The target was the acyl-coenzyme A thioesterase PaaI from Actinomycetota.

Target sequence: MTDAQTDAHIIEQVKKNIEAEPYAMFFGIKILELTTGHSVVTMKAKKEYDNIFSITHGGAIFSLLDVAFGSAVNSYGTVAVALNVNINYIKPSTAGDVLIAEAIEETRSNRIASFSLSVKKSTGEIVATAQSIAYLKNEKLPFLV

Starting minibinder: SRAARKFLSFVVHDETMSLAEYVEAWLFMLESSAPRPMSRRDQRRDAEEVLRVLQEVAAENEDADPADVEGGLRYLRELIAELQ

Every structure here was modelled, and every binding outcome is a prediction rather than a measurement.

## Mutant 1: D14S, T16S and S32R

With D14S, T16S and S32R, the binder was predicted to bind less strongly. In the starting design's loop, D14 formed a salt bridge with target K30 and T16 rested against target G28, while S32 in helix 2 had no steady partner. The mutant could not be placed reliably on the target. Losing the salt bridge was one plausible cause, and the starting sequence remained the working design.

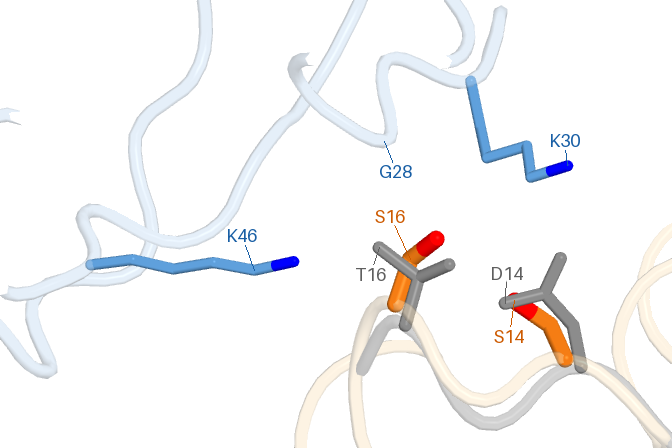
T16S and D14S, with old side chains in gray, new ones in orange, and target G28, K30 and K46 in blue. Throughout, dashed lines are the polar contacts of just the one model drawn; the discussion ignores those that don't recur across predictions.

## Mutant 2: F28Y

When the binder took on F28Y, its predicted engagement was impaired. F28, in helix 2, lay against target I100, K120, S122 and G124, whereas the tyrosine version had no dependable binding position. Tyrosine adds only a hydroxyl, suggesting that this patch lacked either the room or a hydrogen-bond partner for it.

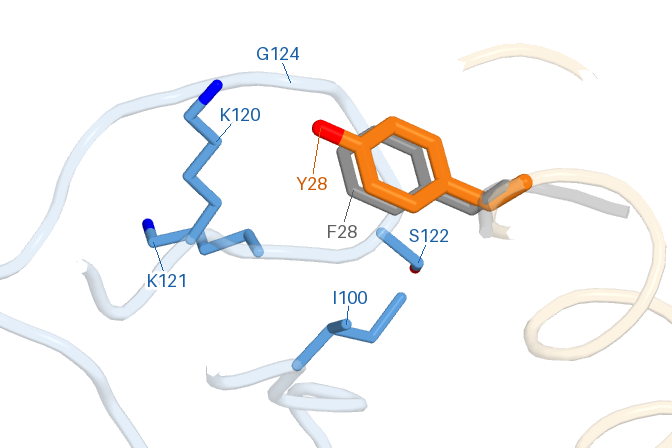
F28Y beside target I100, K120, S122 and G124.

## Mutant 3: T16S

Predicted binding after T16S alone improved, and this mutant became the working design. Serine keeps threonine's hydroxyl and drops its methyl group. Both residues sat against target G28, so the contacts did not explain the gain.

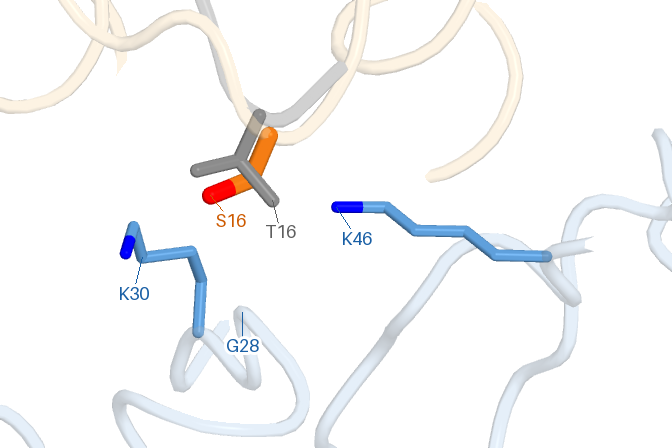
T16S near target G28, K30 and K46.

## Mutant 4: D14N

Changed by D14N, the binder was expected to bind far less strongly. The loop aspartate had touched target K30 and paired with its positive charge, but the mutant gave no trustworthy complex. Asparagine is nearly the same size and neutral, which pointed to the charge as the important feature.

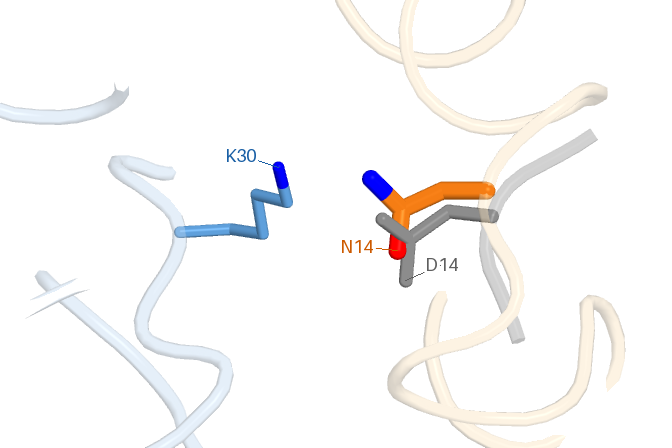
D14N beside target K30.

## Mutant 5: E24N and M29I

With E24N and M29I in helix 2, modelled engagement was severely impaired. E24 had hydrogen-bonded to target S122, and M29 had lain across target L32, E33 and V40. The mutant's placement was uncertain. Asparagine's shorter reach or isoleucine's branched shape could have been responsible.

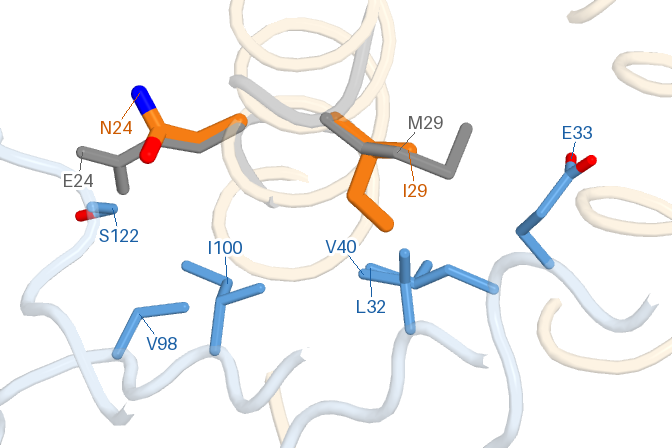
M29I and E24N laid onto the working design's pose, near target L32, E33, V40 and S122.

## Mutant 6: F7L, S16W and M17D

Computed binding after F7L, S16W and M17D deteriorated sharply. F7 in helix 1 had met target L32, while in the loop S16 met target G28 and M17 nestled against target M43, K44 and V98. No reliable arrangement emerged for the mutant. Shrinking an aromatic side chain, crowding the loop and putting a charge in place of a hydrophobic contact were all possible costs.

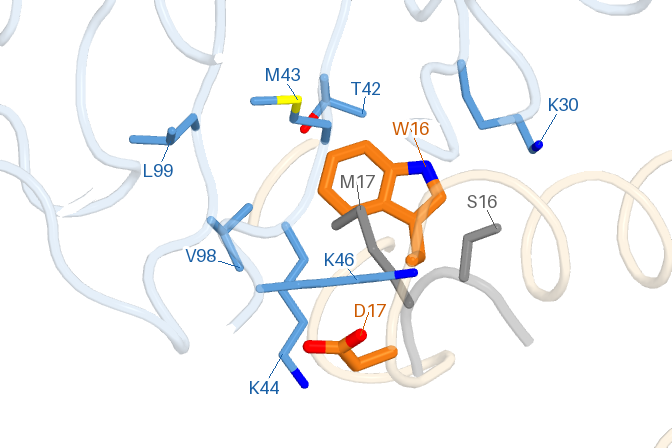
S16W and M17D overlaid on the working design's pose, with target K30, M43, K44 and V98.

## Mutant 7: S16V and M17L

Carrying S16V and M17L, the binder was predicted to bind much less strongly. The loop had contacted target G28, M43, K44 and V98, but its new contacts could not be assigned with confidence. Both replacements are hydrophobic and branched, so the loop may have needed serine's small polar side chain, methionine's flexibility, or both.

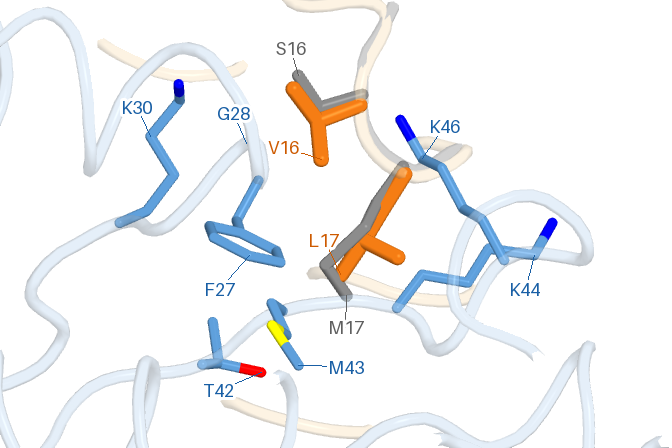
M17L and S16V laid onto the working design's pose, near target G28, M43 and K44.

## Mutant 8: S33K and E62P

Once the binder took on S33K and E62P, its predicted engagement was greatly enhanced, and both changes entered the working design. In helix 2, S33 had made no steady contact, whereas the longer, positive K33 reached target E33 and formed a salt bridge. Binder position 62, in a loop, had no steady target contact before or after. The new charge pair was the likelier explanation, although proline might have helped by stiffening its loop.

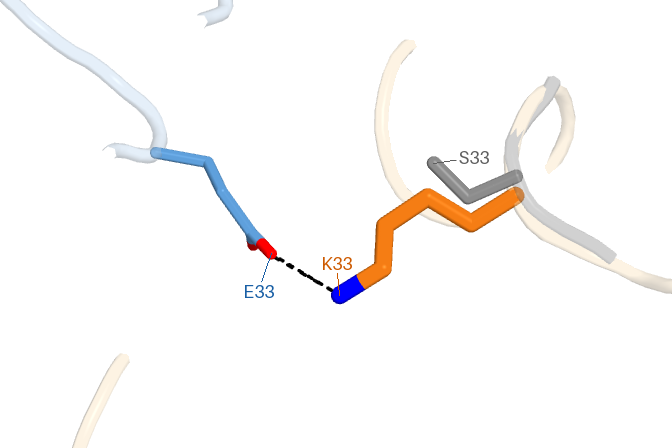
The binder's S33K beside target E33.

## Mutant 9: D14S

Modelled binding after D14S alone deteriorated greatly. Aspartate had leaned on target K30 and formed a salt bridge, while serine only grazed that lysine. Together with D14N, this suggested that a neutral polar group could not stand in for the negative charge.

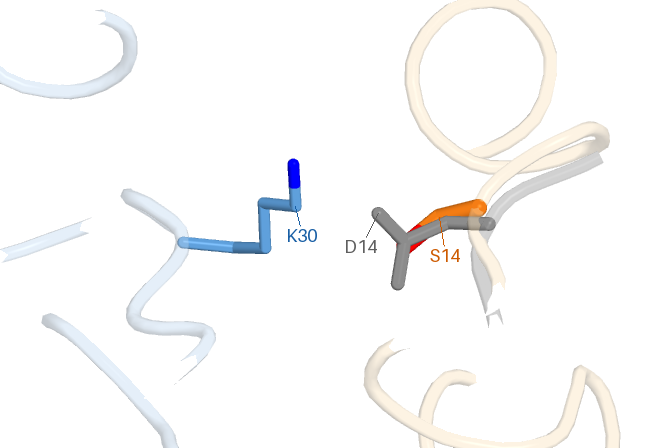
D14S next to target K30.

## Mutant 10: K6Y

With K6Y in helix 1, the binder was expected to bind less strongly. K6 had no lasting contact with the target, and tyrosine merely brushed target K15. These contacts offered no clear reason for the decline.

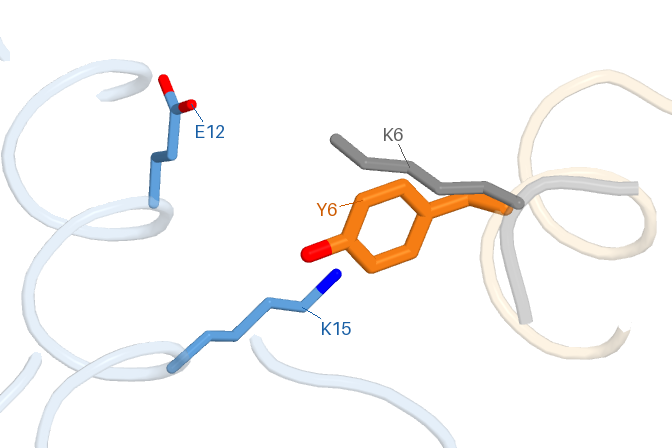
K6Y near target E12 and K15.

## Mutant 11: K6L, E24N and F28M

Taking on K6L, E24N and F28M impaired the binder's predicted engagement. L6, like the lysine before it, had no steady partner. N24 kept the hydrogen bond to target S122 but lost glutamate's packing there. M28 still met target I100, K120 and S122, trading G124 for K121. A flexible chain may have filled that patch less well than a flat ring, though this change was not tested separately.

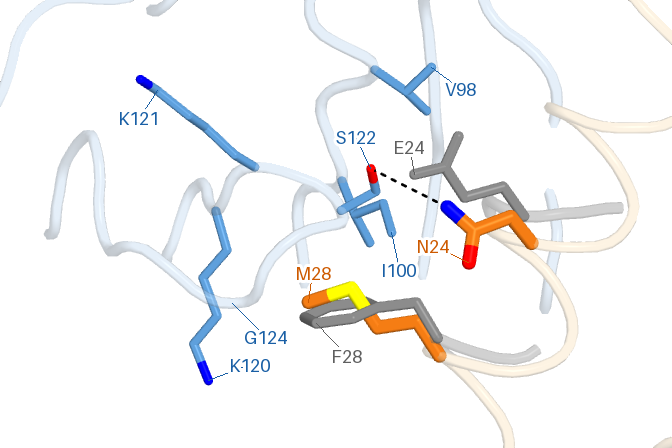
F28M and E24N among target I100, K120, K121, S122 and G124.

## Mutant 12: F10E, E21D and E24K

Predicted binding after F10E, E21D and E24K improved, and all three joined the working design. In helix 1, F10 had rested on target E19 and K30, whereas E10 formed a salt bridge with target K15. In helix 2, D21 kept glutamate's contacts with target K44 and V98, including the salt bridge to K44. K24 gave up the hydrogen bond to target S122 and only skimmed it and V98.

Elsewhere, binder M17 gained contact with target T42, while binder D14 and K33 lost some packing but kept their salt bridges. The new charge pair may have helped, but no single change could be credited.

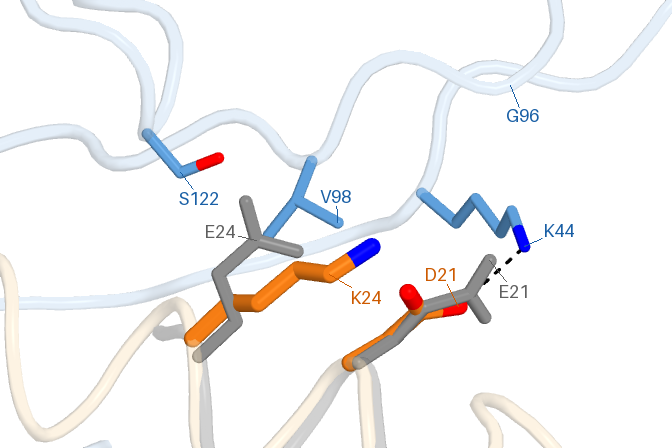
E21D and E24K near target K44, V98 and S122.

## Mutant 13: M29K, K33R and A67E

Changed by M29K, K33R and A67E, the binder was predicted to bind about as strongly, so the working design stood. K29 retained methionine's contacts with target L32 and V40, probably through its long carbon chain, and formed a salt bridge with target E33. R33 kept the bridge to target E33, added one to E102 and hydrogen-bonded to H38. Position 67, in the binder's helix 4, made no steady contact either way, and binder M17 lost target T42. The extra polar contacts brought no evident net benefit.

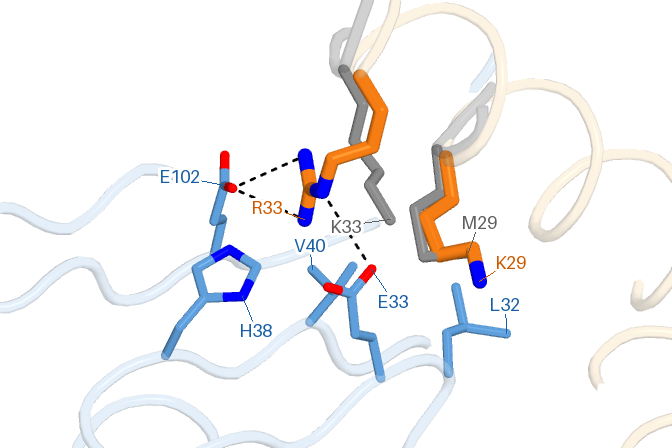
M29K and K33R with target L32, E33, H38, V40 and E102.

## Mutant 14: A25I and F28T

When helix 2 took on A25I and F28T, computed engagement was badly impaired. The small A25 had fitted against target L32, T42 and I100, next to the patch covered by F28. The mutant had no convincing position on the target. Isoleucine may have been too bulky and threonine too small, and both branch near the backbone, which helices tend to disfavor.

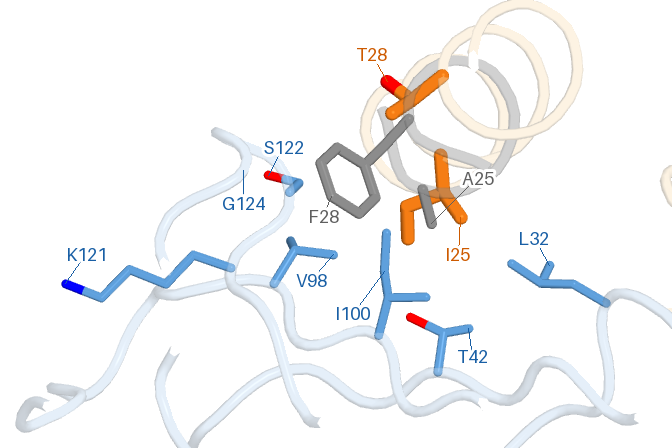
A25I and F28T near target L32, T42, I100 and S122.

## Mutant 15: D21Y, F28H and M29I

Modelled binding after D21Y, F28H and M29I deteriorated steeply. The original residues had spanned the target from K44 and V98, past I100, to L32 and V40, but the mutant's contacts were too uncertain to read. It removed the charge that paired with target K44, made the ring more polar and replaced methionine with a branched side chain, any of which might have hurt.

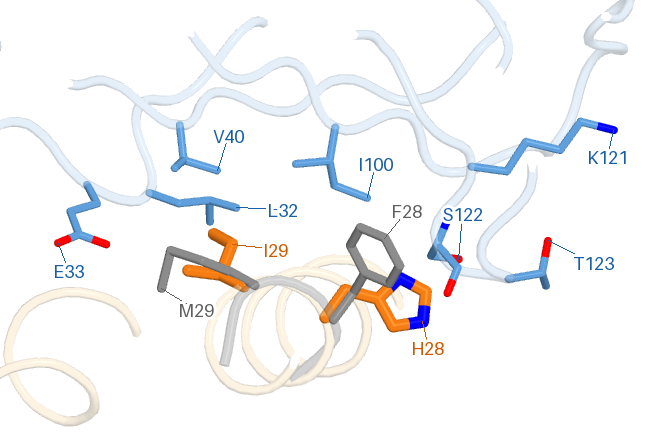
F28H and M29I overlaid on the working design's pose, with target L32, V40, I100 and S122.

## Mutant 16: W26V, F28I and M29L

With W26V, F28I and M29L in helix 2, the binder was expected to bind less strongly. V26 hardly reached target L32, where tryptophan had rested. I28 kept target I100 and S122 and gained V98 but lost K120 and G124, while L29 kept target L32 and V40 but lost E33.

Binder F7 and K24 picked up packing with target I31 and V98, respectively, while binder M17 lost target T42 and A25 lost target I100. All three replacements were hydrophobic, suggesting that size and shape mattered too.

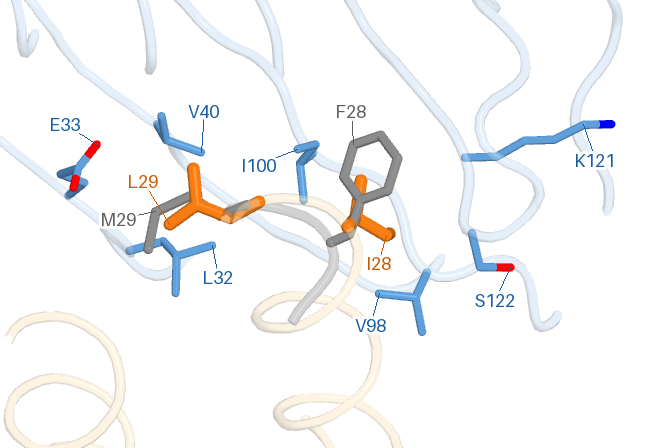
F28I and M29L beside target L32, V40, V98, I100 and S122.

## Mutant 17: M17I and Y22E

After the binder took on M17I and Y22E, its predicted engagement was heavily impaired. M17 had lain along target T42, M43, K44 and V98, and Y22 in helix 2 against target K30 and T42. Glutamate could in principle pair with K30, but no reliable complex emerged. The loss of methionine's reach or tyrosine's broad ring may have been to blame.

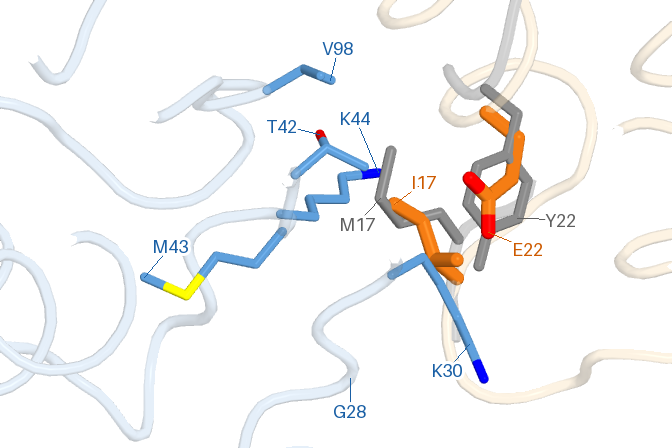
M17I and Y22E near target K30, T42, M43, K44 and V98.

## Mutant 18: M17Y and K33Y

Computed binding after M17Y and K33Y deteriorated greatly. Y17 hydrogen-bonded to the target backbone at F27 and K44 and touched G28, M43, K44 and K46, but gave up methionine's contacts with T42 and V98. Y33 leaned on target H38 instead of bridging to E33. Binder S16 also lost target G28, and binder M29 lost target E33. The new interactions apparently could not repay those losses.

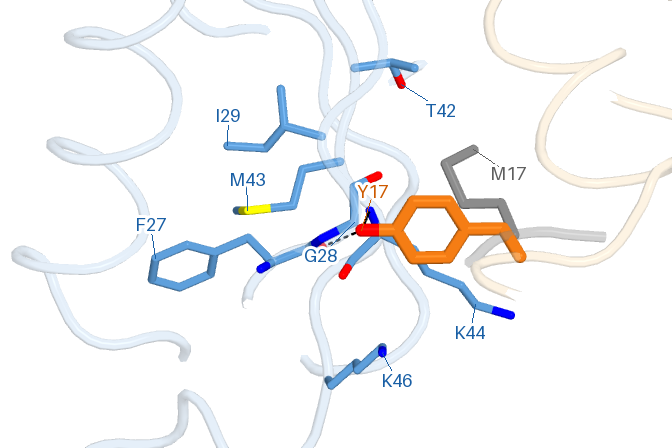
M17Y among target F27, G28, M43, K44 and K46.

## Mutant 19: E10K

Changed by E10K, the binder was predicted to bind about as strongly, and the working design kept E10. Glutamate had paired with target K15, whereas lysine paired with target E19 and hydrogen-bonded to the backbone of I31. Binder K33 regained packing against target E33, and binder M17 lost target T42. With partners of both signs nearby, position 10 seemed able to use either charge.

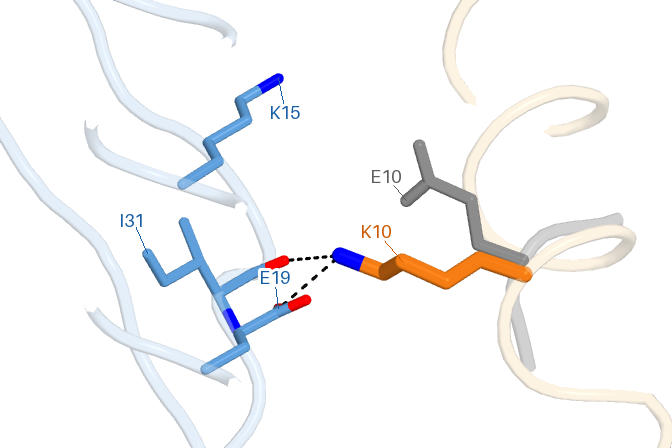
E10K near target K15, E19 and I31.

## The final design

The best design overall was mutant 12, which carried F10E, T16S, E21D, E24K, S33K and E62P and was predicted to bind far more strongly than the starting binder.

Final sequence: SRAARKFLSEVVHDESMSLADYVKAWLFMLESKAPRPMSRRDQRRDAEEVLRVLQEVAAENPDADPADVEGGLRYLRELIAELQ

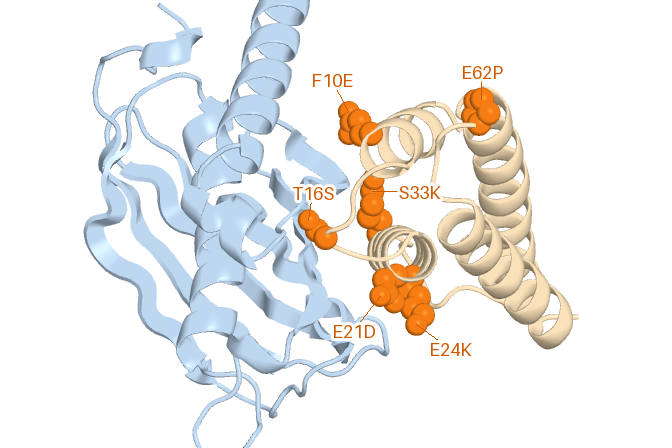
The final complex, with the target in pale blue, the binder in pale orange and side chains that differ from the start as orange spheres.

## What this target wants from a binder

The predictions favored a hydrophobic face on helix 2, laid across target L32, V40, T42 and I100. That face had a small A25, aromatic Y22, W26 and F28, and a long, unbranched side chain at 29, with F7 joining from helix 1. The evidence was clearest for F28, where even tyrosine fared worse. The others were changed only in combinations.

In the binder's loop, the predictions favored a negative charge at 14 facing target K30, serine over threonine at 16, and methionine at 17. Every mutant that replaced M17 fared far worse, although each carried other changes. Around this core, the best design paired an acid at 21 with target K44 and a base at 33 with target E33. Position 10 accepted either glutamate or lysine, and the hydrogen bond from position 24 appeared dispensable.

The models argued against neutralizing D14, shrinking the central aromatic residues, or putting branched side chains at 17, 25 and 29. They also gave little reason to add polar contacts at the expense of existing packing and salt bridges.